The target is a PIN domain protein from Methanomicrobiales.

Target sequence: MSGGINVYLIDTNIFLEYILKRQHVREVRDFFYRVDPALLHMTDFSLHTLGVIYLREQKAGDFLTFINEDILASGIRILSLDPDNFAKIAEVSTRFHLDFDDAYQYTIADLNNLTIVSYDRDFDRTEKGRREPQDLLT

Starting minibinder sequence: SAEELIDKFISNLKKIKSPIAFGKQASEYIKLAIEYAKSNGLSEEEVASAFKSRIDKLRDELLAEFFFGDDEEEQ

The two are predicted to dock like this:
């Protein structure tokens, strides 16, 4: 992890914009085109959530395409939380009034000194805050 | 020549459909273009700048193609 280069944790809703082609899909695609994936991280929770959504929508083939072409081909890093740090989720949740899922994401970002990229305004209550893809485009 | 190398790299980038995979390959190709410039006594800055400008243009074309070529099923 480099202190001199911005490295990012990409929140689940960014990937949802991308895979579901939602309102912000253009700026999400533009952001992904511009940033070296070596600077991008996601959590195991986000990947799990995307998998649940794909399978509930009867789109297992699309999930395989996403895994092979977007995740494995890119080199994006997938992070998980060491069990020794799970108590921090409760502390983060209480301190910033985040639900468990957001507190999990925040805890990983904080421990790894990552900039959170998210459309979820709940992160505005936190010390790290968040950035949106459009804020990172030149 | 540097122009021939860049033309080849751009041609290969055009084939990549995933923006995230595109970003990885573009980063690798920029490094190779810089190495080519160094090995051949060319300006690294000028070669990198020329290639990045063409990557920017290609990215804009691919974004436009995605929205006008592939969007009919979502309307």
């Amino acid at each position: 992890m480099s202190g001199g280069i911005n490295v990012y944790l990409i929140d689940t809703n960014i990937f949802l914009e991308y895979i579901l082609k939602r309102q912000h899909v253009r700026e999400v695609r533009d952001f992904f085109y511009r940033v070296d994936p070596a600077l991008l991280h996601m959590t195991d929770f986000s990947l799990h959530t995307l998998g649940v959504i794909y399978l509930r929508e009867q789109k297992a083939g699309d999930f395989l395409t996403f895994i092979n072409e977007d995740i494995l081909a890119s080199g994006i890093r997938i992070l998980s939380l060491d069990p020794d740090n799970f108590a921090k989720i409760a502390e983060v949740s209480t301190r910033f009034h985040l639900d468990f899922d957001d507190a999990y994401q925040y805890t990983i970002a904080d421990l790894n000194n990552l900039t959170i990229v998210s459309y979820d305004r709940d992160f505005d209550r936190t010390e790290k805050g968040r950035r949106e893809p459009q804020d990172l485009l030149t | 020549s540097a122009e021939e190398l860049i033309d080849k790299f751009i041609s290969n980038l055009k084939k990549i459909k995933s923006p995230i995979a595109f970003g990885k390959q573009a980063s690798e190709y920029i490094k190779l273009a810089i190495e080519y410039a160094k090995s051949n006594g060319l300006s690294e800055e000028e070669v990198a700048s020329a290639f990045k400008s063409r990557i920017d243009k290609l990215r804009d074309e691919l974004l436009a193609e995605f929205f006008f070529g592939d969007d009919e099923e979502e309307q």

Every structure and every effect on binding described here is predicted by computation, not measured.

## Round 1: S27A

What does S27A do in the binder's second helix? It ranks better than the starting design and becomes the parent sequence. Serine and alanine both rest against the target's D36, so the contacts do not explain the gain. Alanine favors helices more than serine does and may steady this one.

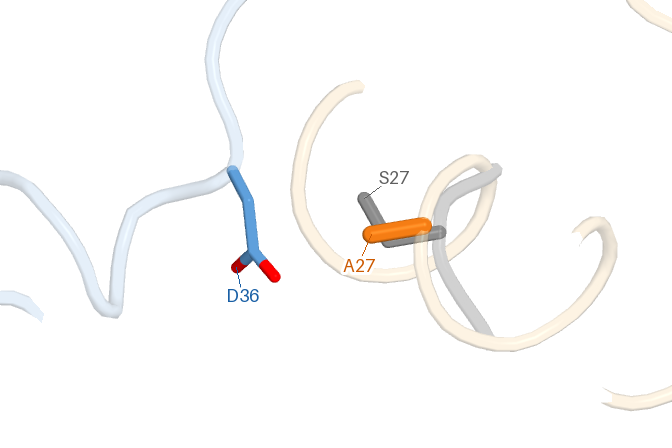
S27A beside the target's D36, with the old side chain gray, the new one orange and target residues blue. Only one of the repeated predictions is pictured each time, with dashes for its possible hydrogen bonds; some don't hold up in repeat predictions, and the text doesn't count them.

## Round 2: G23S+R59I

How does G23S+R59I compare with the parent sequence? The pair is predicted to boost binding, and both edits are carried forward.

In helix 2, glycine only grazed the target, whereas serine hydrogen-bonds to the backbone of target F32 and V35 and leans on Y33. In helix 3, isoleucine keeps arginine's contact with target Y33 and R34. It gives up a salt bridge to D30 but removes a positive charge beside R34, which now pairs with the binder's D56 and D60. Binder A27 loses touch with target D36. Either edit could account for the gain.

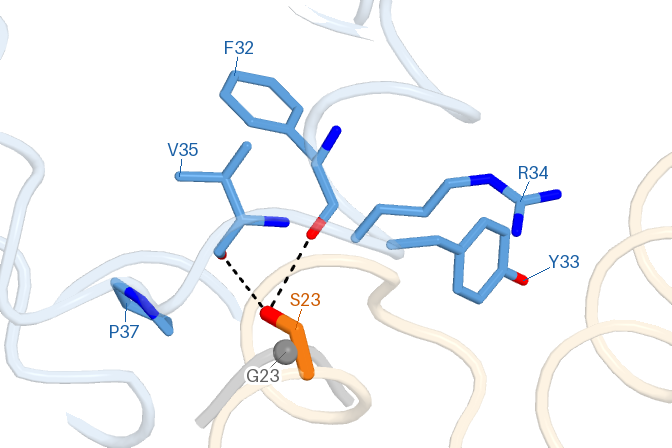
G23S with target residues F32, Y33, R34, V35 and P37.

## Round 3: I59M

What happens with I59M? The design ranks far worse, so isoleucine stays. Methionine reaches the same target residues, Y33 and R34, and binder S23 even adds contact with target P37, leaving the drop unexplained by contacts. Perhaps a compact, branched side chain fits here better than a long, flexible one.

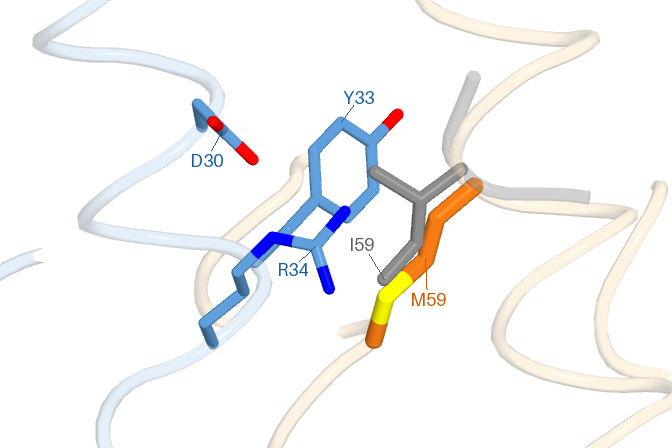
I59M with target residues D30, Y33 and R34.

## Round 4: I59R+A64P

How does I59R+A64P fare? It ranks far below the parent sequence and is dropped. No reliable placement on the target emerges, so new contacts cannot be read. Arginine would return a positive charge near target R34, while proline, replacing an alanine that only brushed target R26, could kink helix 3. The starting design docked with R59, which casts suspicion on the proline, but it is not tested alone.

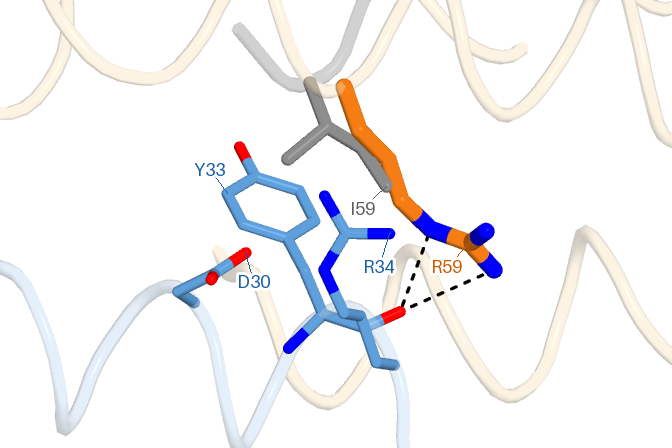
I59R with target residues D30, Y33 and R34.

## Round 5: S23T

What is the effect of S23T? It is predicted to diminish binding, and serine is retained. Threonine still hydrogen-bonds to the target's F32 backbone, but trades the V35 bond for one to Y33 and touches P37. Binder K24 loses its contacts with target P37 and A73, and binder F67 leaves target V25. The added methyl group may nudge the binder out of position.

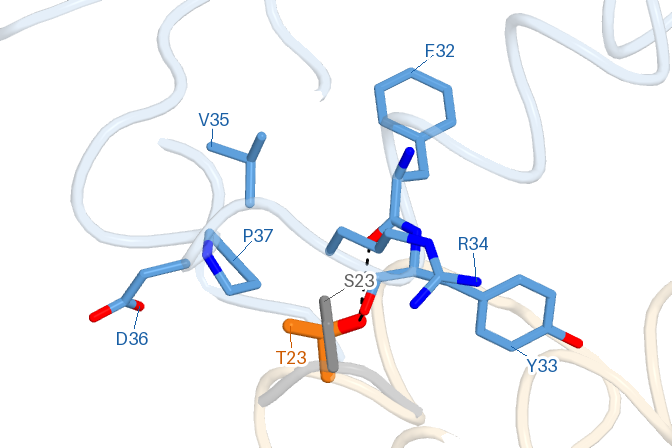
S23T with target residues F32 through P37.

## Round 6: S23R

Where does S23R rank? It comes out about level with the parent sequence and is not adopted. Arginine replaces serine's hydrogen bonds with one to the backbone of target Y33 and stretches along the target from Y33 to P37. Those contacts may offset the loss, and they show that a long side chain can be accommodated here.

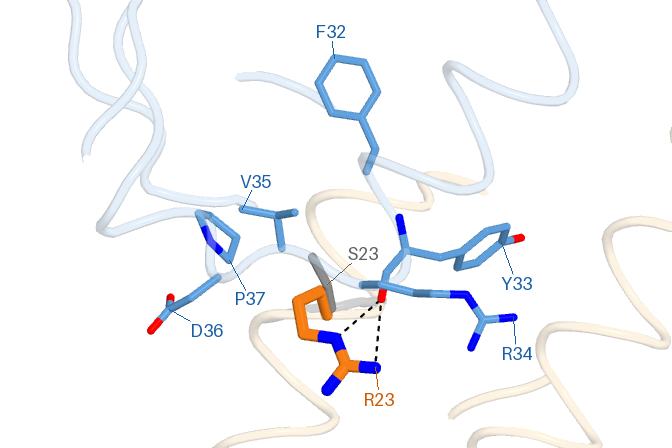
S23R with target residues F32 through P37.

## Round 7: L63E

What follows from L63E in helix 3? The ranking hardly moves, and leucine stays. Leucine lay against target R29, D30 and Y33. Glutamate keeps R29 and Y33 and forms a salt bridge with R29, while binder L62 loses target Y33 and binder K24 loses its bond to target A73. The charge pairing seems to balance what is lost.

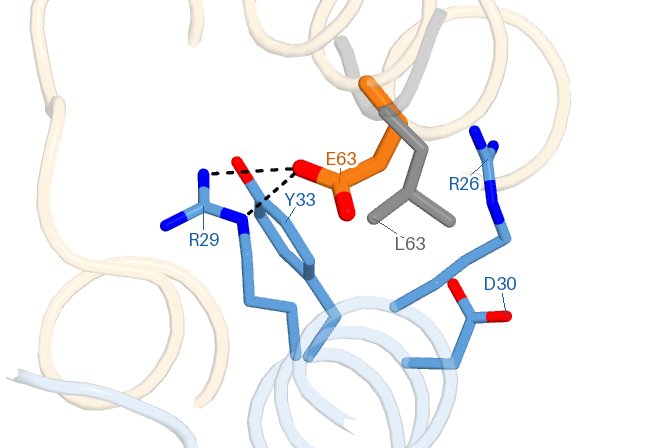
L63E with target residues R26, R29, D30 and Y33.

## Round 8: F22L

How does the helix 2 edit F22L perform? It ranks worse and is set aside. Both side chains meet target Y33, but phenylalanine's broad ring probably suits the tyrosine better than leucine does. Next door, binder S23 also shifts a hydrogen bond from the backbone of target F32 to that of Y33.

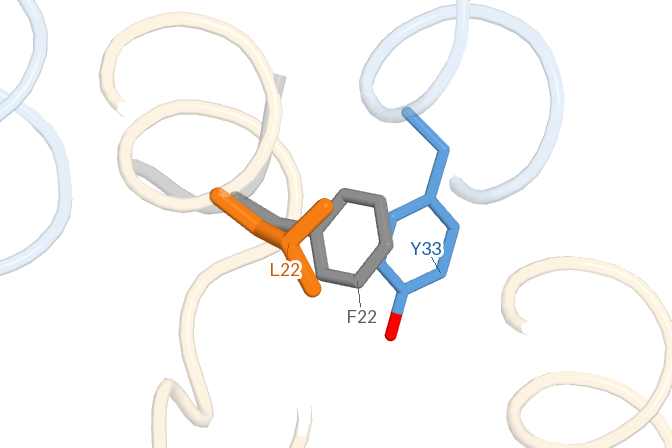
F22L with target residue Y33.

## Round 9: F67I

What does F67I do in helix 3? Predicted binding is essentially unchanged, so the parent sequence stands. Phenylalanine touched target V25 and R26, while isoleucine reaches only R26. Neither the ring nor its contact with V25 appears to contribute much.

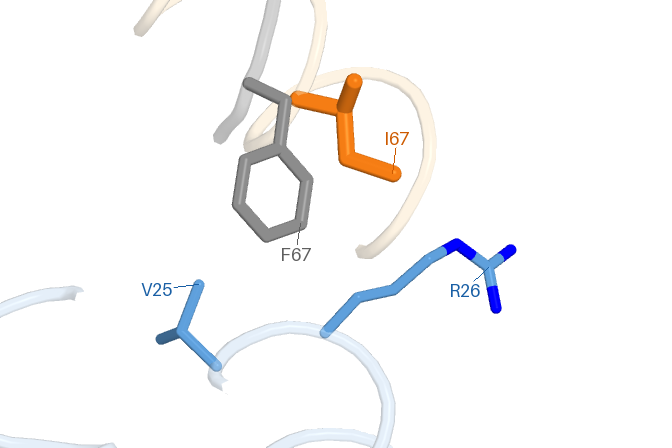
F67I with target residues V25 and R26.

## Round 10: P19I+D60N

What is the result of P19I+D60N? The pair ranks far worse and is discarded. The complex is too uncertain to assign contacts. In the parent sequence, P19 nestles among target Y18, R29, F32 and Y33, and D60 forms a salt bridge with target R34. Isoleucine changes the shape of the first contact and asparagine removes the charge from the second, so either could be responsible.

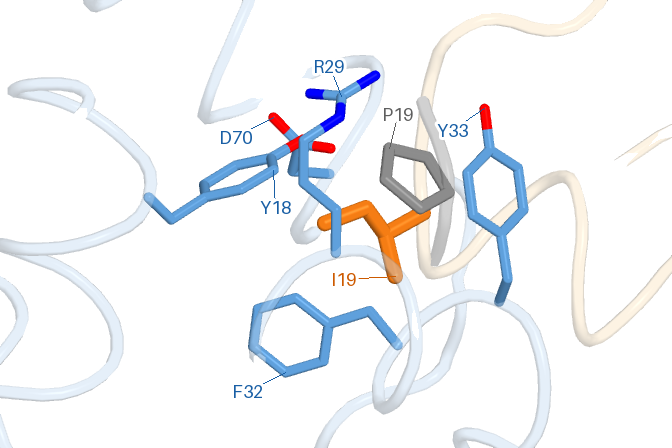
P19I, laid onto the earlier design's pose, with target residues Y18, R29, F32, Y33 and D70.

## Round 11: F67L

How does F67L compare? It ranks about the same, and phenylalanine remains. Like isoleucine, leucine keeps contact with target R26 and lets go of V25. The position seems largely indifferent to the shape of its hydrophobic side chain.

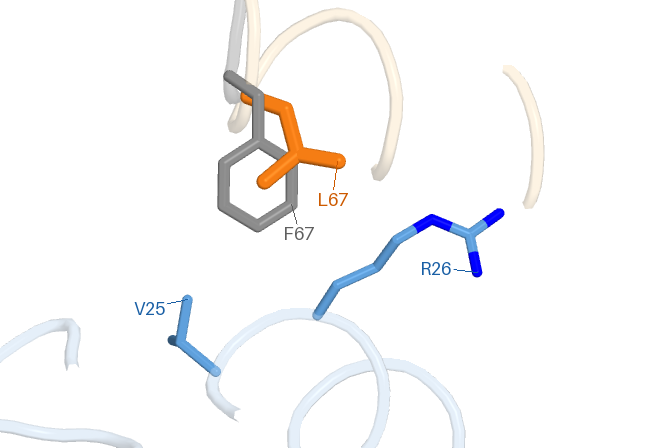
F67L with target residues V25 and R26.

## Round 12: S23M

What happens with S23M? It is predicted to diminish binding sharply and is not kept. Methionine touches target Y33 and P37, but its side chain cannot replace serine's hydrogen bonds. Binder K24 loses target P37 and A73, and binder I59 loses target R34, despite new contacts from binder positions 20 and 21. Since arginine is tolerated, missing polar bonds and a shifted fit are likelier causes than length.

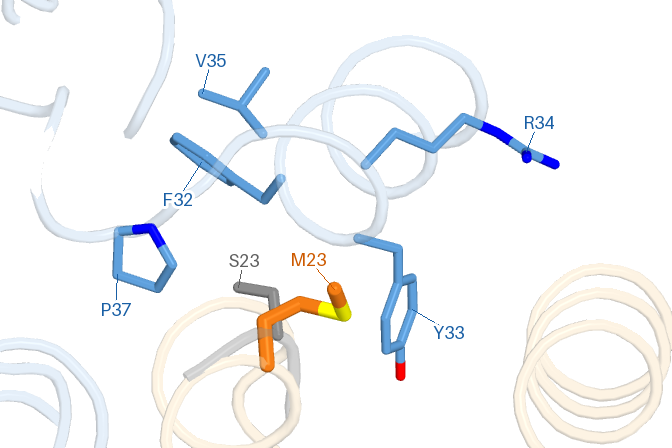
S23M with target residues F32, Y33, R34, V35 and P37.

## Round 13: P19M+L62Y

Where does P19M+L62Y land? It ranks far below the parent sequence, which is retained. The binder finds no dependable docking position. Both P19 and L62, the latter in helix 3, normally touch target Y33, and larger replacements could crowd it. Their separate effects cannot be told apart.

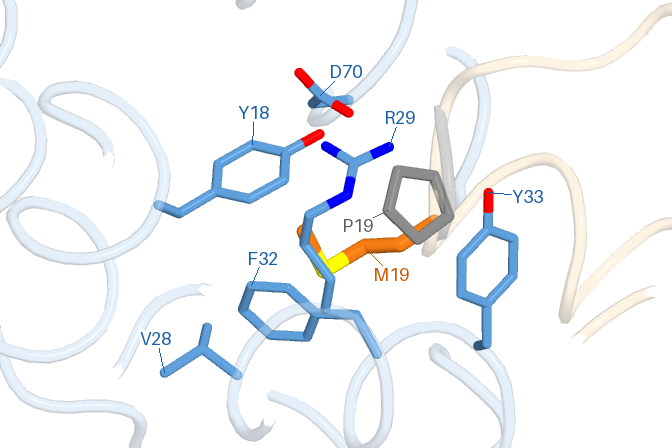
P19M, laid onto the earlier design's pose, with target residues Y18, V28, R29, F32, Y33 and D70.

## Round 14: A21E

What does A21E do in helix 2? The design ranks worse, so alanine stays. Alanine lightly touched target E69 and S74, and glutamate just skims E69. Binder S18 loses its contact and backbone hydrogen bond with that residue, while binder I20 picks up target I76. Repulsion between the two glutamates is a plausible cause.

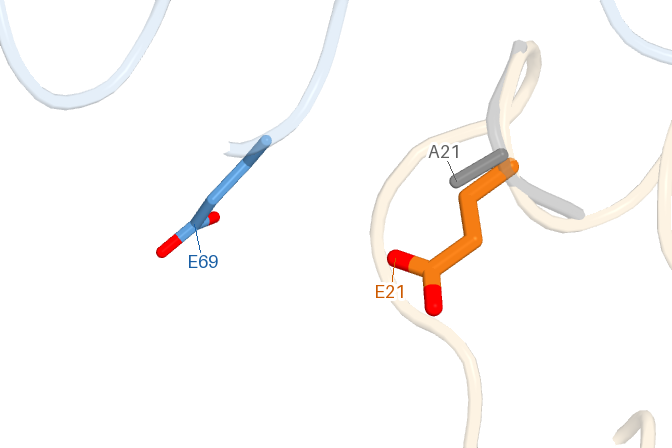
A21E with target residue E69.

## Round 15: P19W

How does P19W fare? It ranks far worse and is rejected. No trustworthy bound arrangement is predicted, and here the change at position 19 is the only edit. Proline's small, rigid ring probably both fits the hollow among target Y18, R29, F32 and Y33 and shapes the start of helix 2. Tryptophan would do neither, and the isoleucine and methionine variants are consistent with this reading.

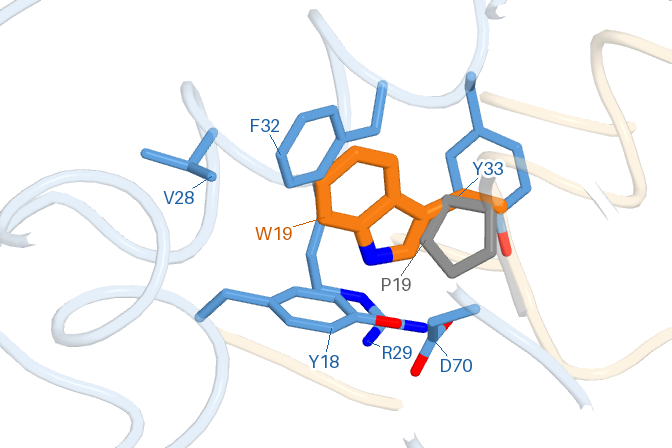
P19W, laid onto the earlier design's pose, with target residues Y18, V28, R29, F32, Y33 and D70.

## Round 16: I20L

What is the effect of I20L in helix 2? It is predicted to boost binding and becomes the parent sequence. Isoleucine met target F32, P37 and S74, whereas leucine meets F32 and D70. Binder S23, A27 and F67 gain contact with target P37, D36 and R29, respectively, while binder S18 loosens against target E69 and binder K24 loses its bond to target A73. Moving the side-chain branch away from the backbone may let the helix settle more comfortably.

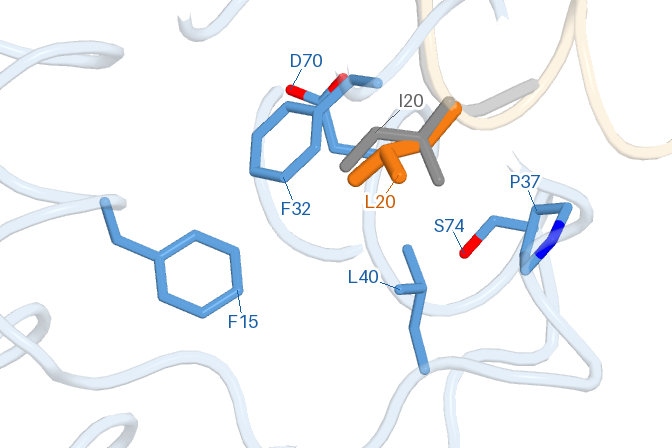
I20L with target residues F15, F32, P37, L40, D70 and S74.

## Round 17: S39A+F67E

How does S39A+F67E compare? It leaves the ranking about where it was, and neither edit is carried forward. Position 39, in helix 2, has no lasting target contact either way. At 67, glutamate gives up target V25 and R29 but forms a salt bridge with R26, while binder F66 picks up V25. This fits a tolerant position 67, though the edits are not separated.

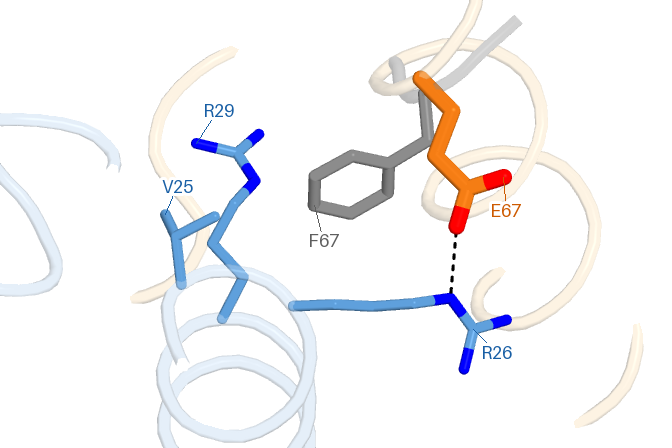
F67E with target residues V25, R26 and R29.

## Round 18: A21V

What follows from A21V? It ranks on a par with the parent sequence, which stands. Valine firms up alanine's faint contacts with target A73 and S74, and binder K24 regains its bond to A73. In exchange, binder S18, S23 and F67 lose links to target E69, P37 and R29, respectively. The S18 bond is lost here as with A21E, suggesting that glutamate's charge explains the difference between them.

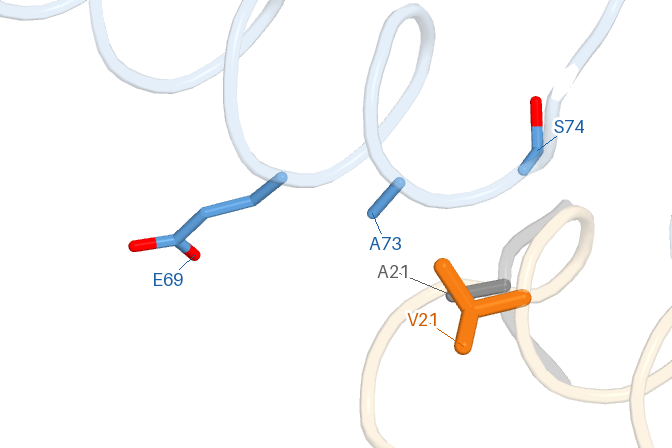
A21V with target residues E69, A73 and S74.

## Round 19: D60E

What does D60E do in helix 3? Predicted binding holds roughly steady, and aspartate stays. Glutamate preserves the salt bridge with target R34, but its longer side chain approaches the negative charge of target D30, and binder F67 loses target R29. Either acid appears adequate for pairing with R34.

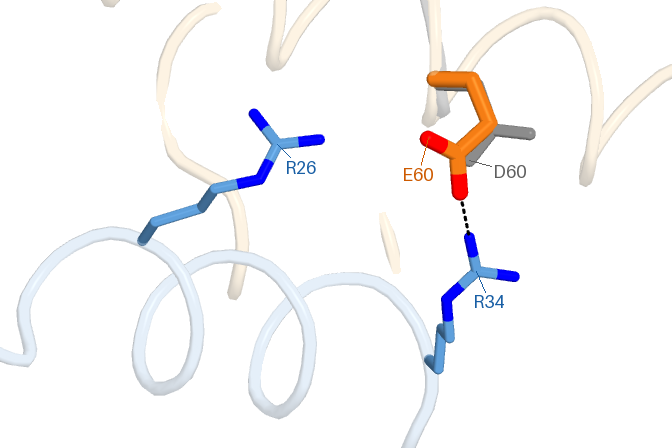
D60E with target residues R26 and R34.

## What the target wants

The best design overall is I20L+G23S+S27A+R59I, which ranks far better than the start and has a confidently predicted interface.

Final sequence: SAEELIDKFISNLKKIKSPLAFSKQAAEYIKLAIEYAKSNGLSEEEVASAFKSRIDKLIDELLAEFFFGDDEEEQ

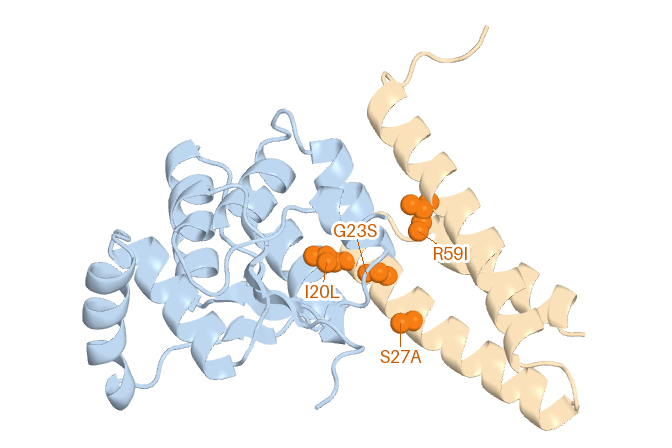
The final complex, with the target pale blue, the binder pale orange and side chains that differ from the start shown as orange spheres.

The predictions favor a close hydrophobic fit around the target's F32 and Y33. On the binder, that means proline at 19, leucine at 20, phenylalanine at 22 and isoleucine at 59, supported by L62 and L63. Position 23 suits a side chain that bonds to the target's backbone without displacing its neighbors, with serine and arginine about equal. Alanine is preferred to serine at 27.

Around this center, binder S18 hydrogen-bonds to target E69 and D70, binder K24 meets target P37 and S74, and binder acids at 56 and 60 pair with target R34. Binder F66 and F67 cover the target's K21, V25, R26 and R29. There is latitude at 67, and glutamate is tolerated at 60 and 63, as is valine at 21.

The predictions argue against tryptophan at 19, glutamate at 21, leucine at 22, threonine or methionine at 23 and methionine at 59. Other replacements for P19 and proline within helix 3 also look risky, though that evidence comes only from paired edits.